# Fitting a minibinder to a helix-turn-helix regulator

The surface covered by this binder spanned short helices and adjoining loops of a helix-turn-helix transcriptional regulator from Paenibacillus sp. 481. It offered a tryptophan, a phenylalanine and a valine to pack against, surrounded by polar and charged side chains. All structures and outcomes here came from computation, so stronger and weaker describe predictions rather than measured affinities.

Target sequence, possibly one domain of the protein: MIEPRNWLIRCRGSRTQIEVAQLSLIQRSSYSNIERGRRDPSVSVAKRIGQALGFQWQRFFEGSDAIDCDRVEAVLTRDKHSRLTNTTISL

Starting binder, 87 residues: SNEDDEPVDVAETIRETAQVVARILARLRARGKRRAMRLVRREFARTKRRIRRINRDSKLSNRQRNKNVMRQLRLFFAKIRAIRRAA

Computed backbone of the complex, before any changes:
């Protein structure tokens, strides 16, 4: 089953696919197919998209639950309690 | 398409991936997970050798090299996720 890269759609935000393709120096059809999950990017295309949208290109390997641009790490699994500025965490 | 035919810069790819691995190792070290760190290092060393072998294979097109390198990175990070989950 082919799934769209929803994390990438969220990273794109209000920009159009054409705008992201232009920022990434790739064709719009290439970007669209990557975002829709039809195709994996090449290494250099992954780097260009990551640079254009502000994420590390290795994000393409984190699966469907990949962290979006607004939350870098454990999106909802970090903790249930607010604290996380220090080393002490309780559950 | 033309973007898929670009040569793979293997040295840069390995270097940038090593930066990600270093962050993973730092988090494991902070948690005292020494065995997980050893497993991550071993898997990364193995992945580097595979990627370099792909790069040296003159029979592959640039498109095939890109696909094969991306597959090795995908497999590597899947193994890293499993190591971290078990740690």
């Amino acid at each position: 089953m082919i799934e769209p890269r929803n994390w990438l759609i969220r990273c794109r935000g209000s920009r159009t696919q054409i705008e992201v393709a232009q920022l990434s120096l790739i064709q719009r059809s290439s970007y669209s197919n990557i975002e829709r999950g039809r195709r994996d990017p090449s290494v250099s295309v992954a780097k260009r998209i990551g640079q254009a949208l502000g994420f590390q290109w290795q994000r393409f390997f984190e699966g469907s639950d990949a962290i979006d641009c607004d939350r870098v790490e454990a999106v909802l699994t970090r903790d249930k309690h607010s604290r996380l500025t220090n080393t002490t965490i309780s559950l | 398409s033309n973007e898929d035919d670009e040569p793979v810069d293997v040295a840069e790819t390995i270097r940038e991936t090593a930066q990600v691995v270093a962050r993973i190792l730092a988090r494991l070290r902070a948690r005292g997970k020494r065995r997980a760190m050893r497993l991550v290092r071993r898997e990364f060393a193995r992945t580097k050798r595979r990627i370099r072998r792909i790069n040296r294979d003159s029979k592959l097109s640039n498109r095939q090299r890109n696909k094969n390198v991306m597959r090795q990175l995908r497999l590597f990070f899947a193994k890293i996720r499993a190591i971290r989950r078990a740690a």

The binder faced the target with its N-terminal loop and helices 1 and 3. Each candidate made substitutions in the current lead, initially this starting design, and was compared with it.

Candidate 1 was D4E + E16->H + N66->P, with the first change, D4->E, in the N-terminal loop. D4 had formed a salt bridge with target R39, E16 in helix 1 had bonded to target K47 and W57, and N66 in helix 3 had contacted target S42 and V43. The modelled interaction stayed about the same. The binder took a different pose, with H16 packing on target Q56 and Q58 and hydrogen-bonding to E62, perhaps offsetting the contacts that E4 and P66 largely gave up.

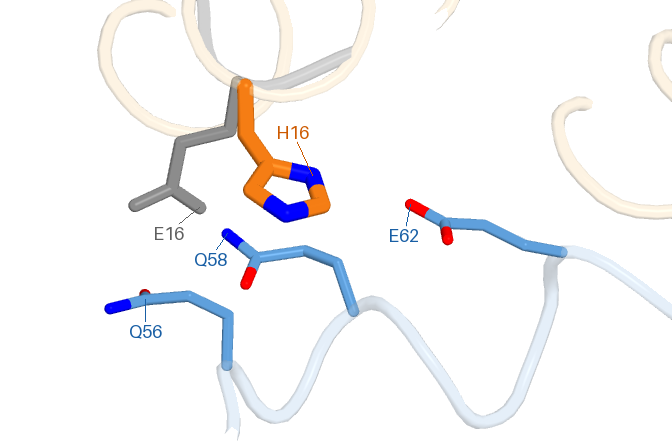
E16->H near target Q56, Q58 and E62, with the old side chain gray, the new one orange and target residues blue. These views use one predicted model apiece and draw its polar contacts as dashes; the text goes by what most predictions agree on, which may be fewer bonds.

Candidate 2 combined E3->N + E12->K + T13->Y. Loop residue E3 had touched target I26, Q27 and V45. In helix 1, E12 and T13 had both bonded to target K47, and T13 also lay against W57. The modelled interaction became far weaker, with no reliable pose. Placing a lysine opposite K47 may have caused repulsion, though either other substitution could have contributed.

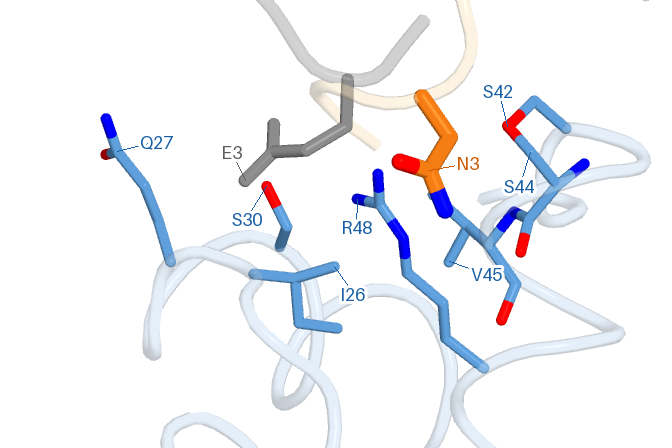
E3->N overlaid on the lead's pose, near target I26, Q27 and V45.

Candidate 3, E6->Q + R74->Q, neutralized two salt bridges: loop residue E6 to target R48, and helix 3 residue R74 to target D40. Little changed in the modelled interaction. Q6 made only glancing contact, while Q74 hydrogen-bonded to D40 and still packed on target F61. Neither charge appeared essential.

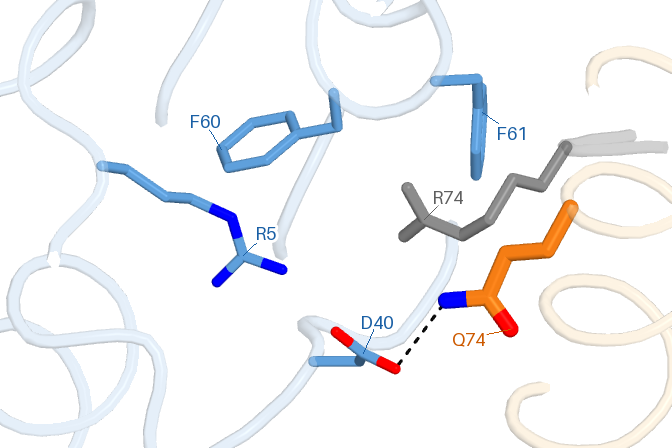
R74->Q beside target D40 and F61.

Candidate 4 made D9->W at a loop position that had only grazed target K47. The modelled interaction weakened, and the binder could not be placed with confidence. Losing an acid near that lysine, or adding a bulky ring, might have been responsible.

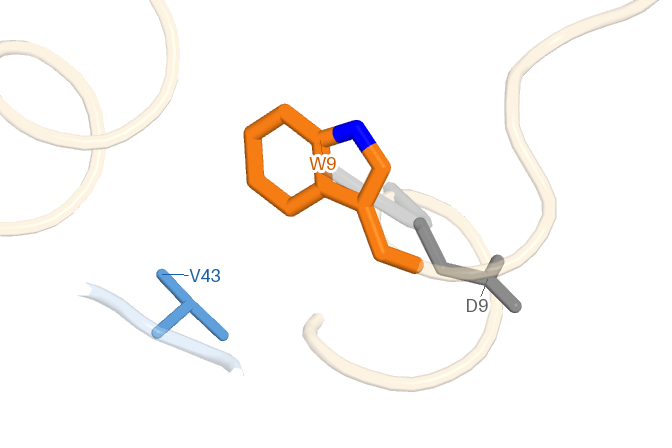
D9->W overlaid on the lead's pose, near target V43.

Candidate 5 tested E16->H alone, replacing the glutamate that paired with target K47 and hydrogen-bonded to W57. The result was a weaker modelled interaction and an uncertain pose. Mostly neutral histidine was probably a poor substitute for the acid here, and its tolerance in candidate 1 may have depended on the accompanying substitutions and different pose.

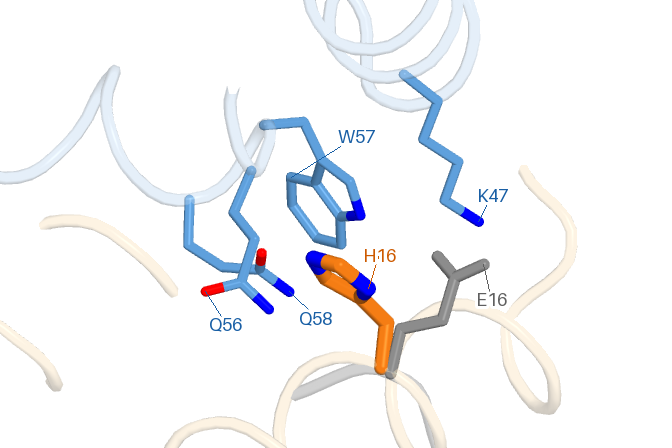
E16->H overlaid on the lead's pose, near target K47, W57 and Q58.

Candidate 6 carried E12->F + V20->T + L73->R. E12 had paired with target K47, V20 in helix 1 had rested on target Q58, and L73 in helix 3 had packed against target W57 and F61. The modelled interaction weakened sharply, leaving no dependable pose. Burying a charge against the aromatic patch and losing a salt bridge were both plausible costs.

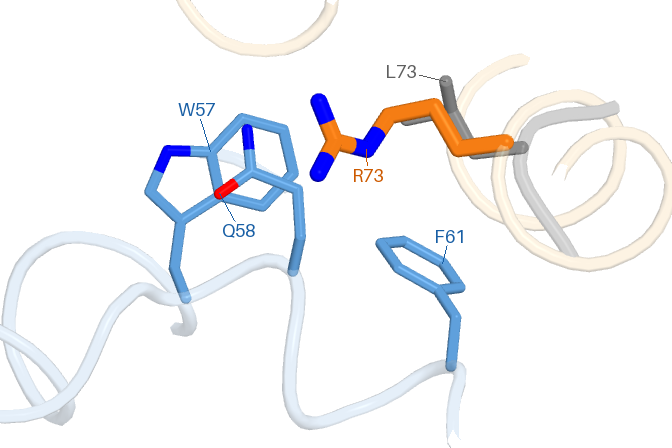
L73->R overlaid on the lead's pose, near target W57, Q58 and F61.

Candidate 7, E16->K, reversed the charge of the residue bonded to target K47 and W57. The modelled interaction was much weaker, and no convincing pose emerged. The order among single substitutions, glutamate ahead of histidine ahead of lysine, suggested a preference for negative charge near K47.

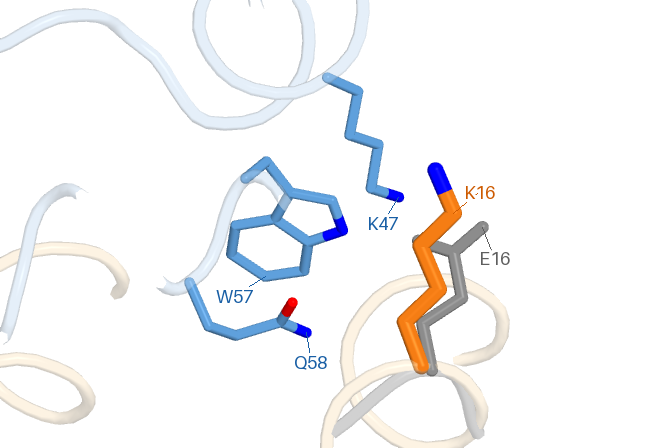
E16->K overlaid on the lead's pose, near target K47, W57 and Q58.

Candidate 8 introduced M70->A in helix 3, where methionine had packed against target P41, S42, V43 and F61. The modelled interaction grew stronger, making this the current lead. A70 retained only the F61 contact, but the pose shifted: binder N66 gained hydrogen bonds to target S44, and binder R81 reached the backbone of target E62, although E16 lost its salt bridge. The smaller side chain probably let the helix settle more comfortably.

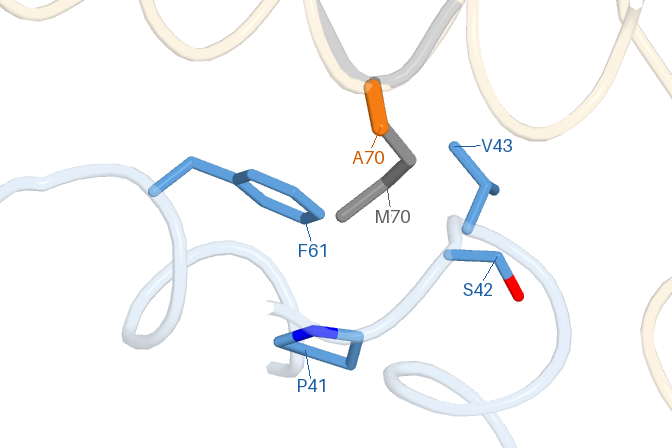
M70->A beside target P41, S42, V43 and F61.

Candidate 9 paired Q19->E + F77->M. Q19 in helix 1 had no stable target contact, whereas F77 in helix 3 lay against target Q58, F61 and E62. A large drop in modelled interaction strength followed. M77 kept the same neighbors in a shifted pose and E19 engaged nothing, so the contacts offered little explanation. A flexible chain may have packed less well than a ring.

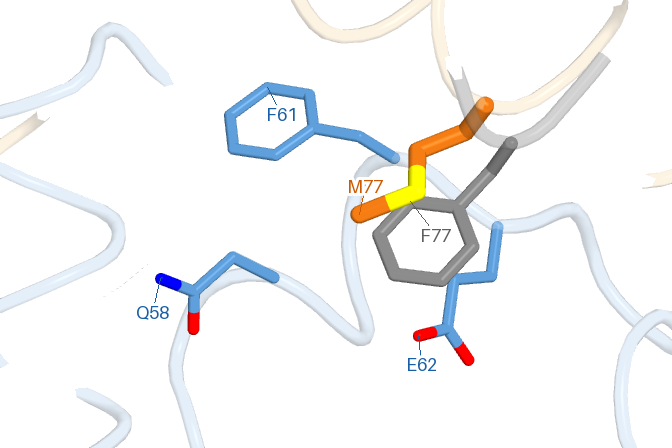
F77->M beside target Q58, F61 and E62.

Candidate 10 tried Q19->W alone, at the same helix 1 position without a lasting target partner. The modelled interaction got weaker. The pose moved, but tryptophan found no partner either, leaving the cause unclear.

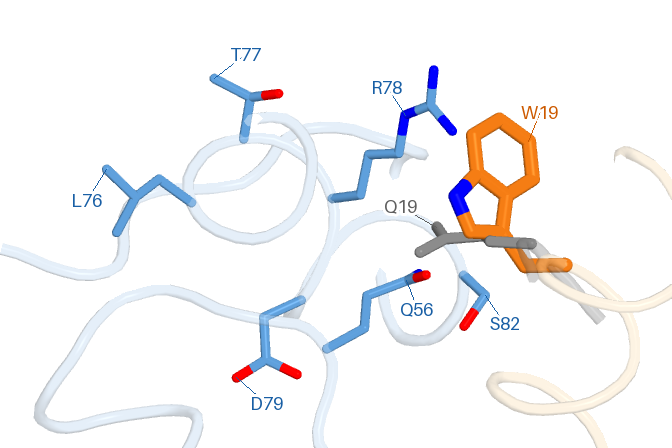
Q19->W with target Q56, L76, T77 and R78.

Candidate 11 joined T13->V + N66->D. T13 had hydrogen-bonded to target K47 and packed on W57, while N66 had touched target S42 and bonded to V43 and S44. The modelled interaction strengthened, and this became the current lead. V13 kept only the W57 contact, and binder D4 lost its bonds as the pose shifted. D66 preserved asparagine's hydrogen bonds and added packing on V43. A carboxylate could plausibly accept bonds especially well from the exposed backbone NH groups where that target helix begins.

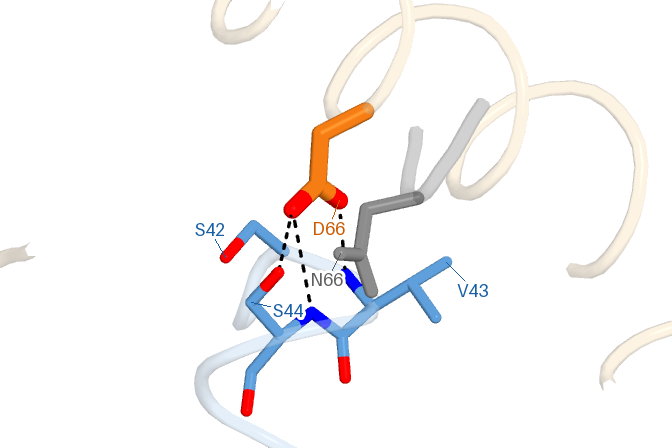
N66->D beside target S42, V43 and S44.

Candidate 12, V13->T, restored threonine where valine had packed on target W57. The modelled interaction was essentially unchanged, so the current lead kept V13. T13 regained its hydrogen bond to target K47 without evident benefit, pointing to N66->D as the source of the preceding gain.

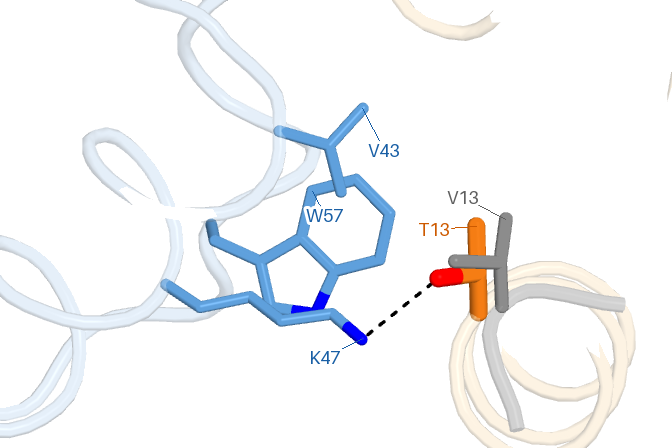
V13->T beside target V43, K47 and W57.

Candidate 13 brought together T17->E + V21->Y + V69->W. In helix 1, T17 had hydrogen-bonded to target Q58 and V21 had no persistent contact. V69 in helix 3 had packed on target V43. The modelled interaction came out far weaker. E17 and W69 only brushed the former partners, and Y21 found none. The larger side chains may have fitted poorly, but their effects could not be separated.

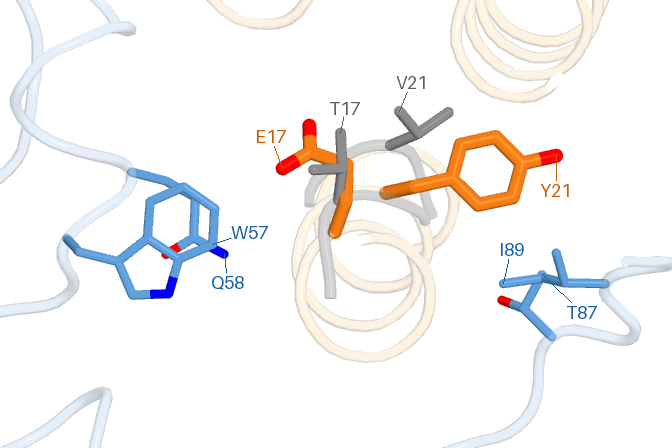
T17->E and V21->Y with target W57, Q58, T87 and I89.

Candidate 14 was N2->F + V20->L + F77->L. Loop residue N2 had no regular partner, V20 had touched target Q58, and F77 had packed on target F61 and E62. These substitutions weakened the modelled interaction. F2 stayed unengaged and both leucines kept the old contacts, but binder V69 and A70 lost packing on target V43 and S42, respectively. The altered shapes may have displaced helix 3.

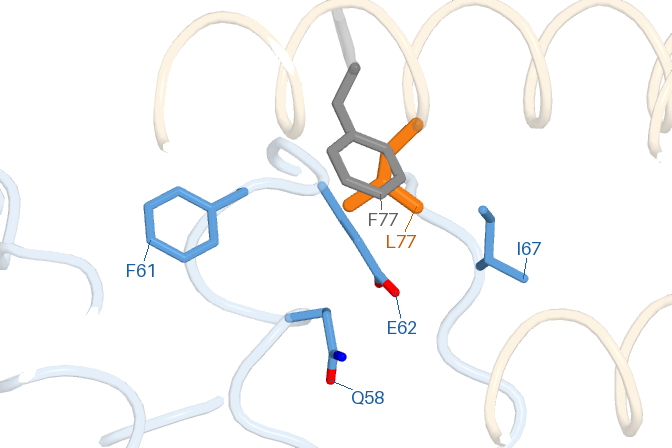
F77->L beside target Q58, F61 and E62.

Candidate 15 contained A22->I + D66->E + F77->Y. A22 in helix 1 had grazed target T87, D66 had bonded to target V43 and S44, and F77 had rested on target F61 and E62. The modelled interaction weakened greatly. I22 reached target I89 and L91, E66 kept the hydrogen bonds but lost packing on V43, and Y77 kept its neighbors. Binder V13, T17 and R23 all lost contacts, suggesting that the shifted pose had pulled helix 1 off its site.

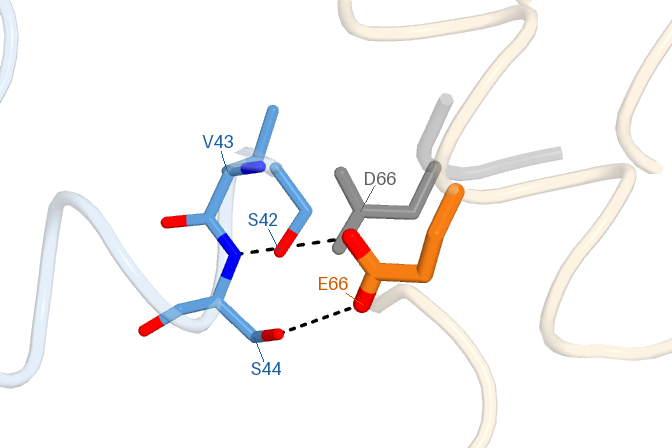
D66->E beside target S42, V43 and S44.

Candidate 16 combined V13->T + R42->L + I51->M. V13 had packed on target W57, while binder R42 and I51, both in helix 2, had no sustained target contact. A stronger modelled interaction made this the current lead. T13 again bonded to target K47, and in the shifted pose binder V8 and E16 gained packing on target V43 and W57, respectively. Since V13->T alone had been neutral, the helix 2 substitutions probably contributed indirectly, though neither touched the target.

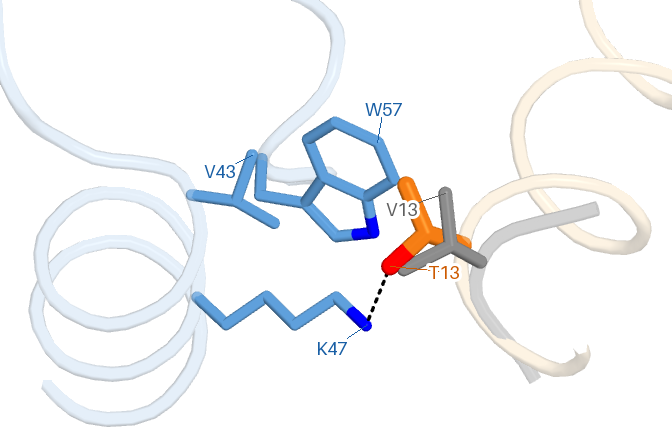
V13->T beside target V43, K47 and W57.

Candidate 16 was the best design overall. It differed from the start by R42->L + I51->M + N66->D + M70->A, and had a confidently predicted interface and a far stronger modelled interaction.

Final binder: SNEDDEPVDVAETIRETAQVVARILARLRARGKRRAMRLVRLEFARTKRRMRRINRDSKLSNRQRDKNVARQLRLFFAKIRAIRRAA

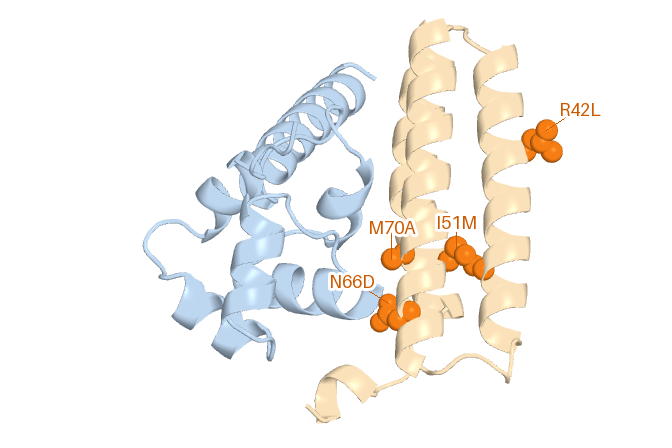
The final complex, with the target pale blue, the binder pale orange and side chains differing from the start as orange spheres.

On this target, the predictions favored a compact nonpolar face on binder helix 3: V69 against target V43, and L73 and F77 over the W57 and F61 patch. Alanine beat methionine at binder position 70, and a short acid at 66 suited target S42 to S44. On helix 1, they favored acidic E12 and E16 facing target K47, with either threonine or valine at 13 against W57. Binder R23 and R74 added salt bridges to target E62 and D40, although the charge at 74 appeared dispensable.

The predictions argued against positive charge opposite target K47 and against tryptophan at binder positions 9 and 19. Every candidate replacing binder V69, L73 or F77 also had a weaker modelled interaction, though always alongside other substitutions, so the case for keeping those residues was less direct.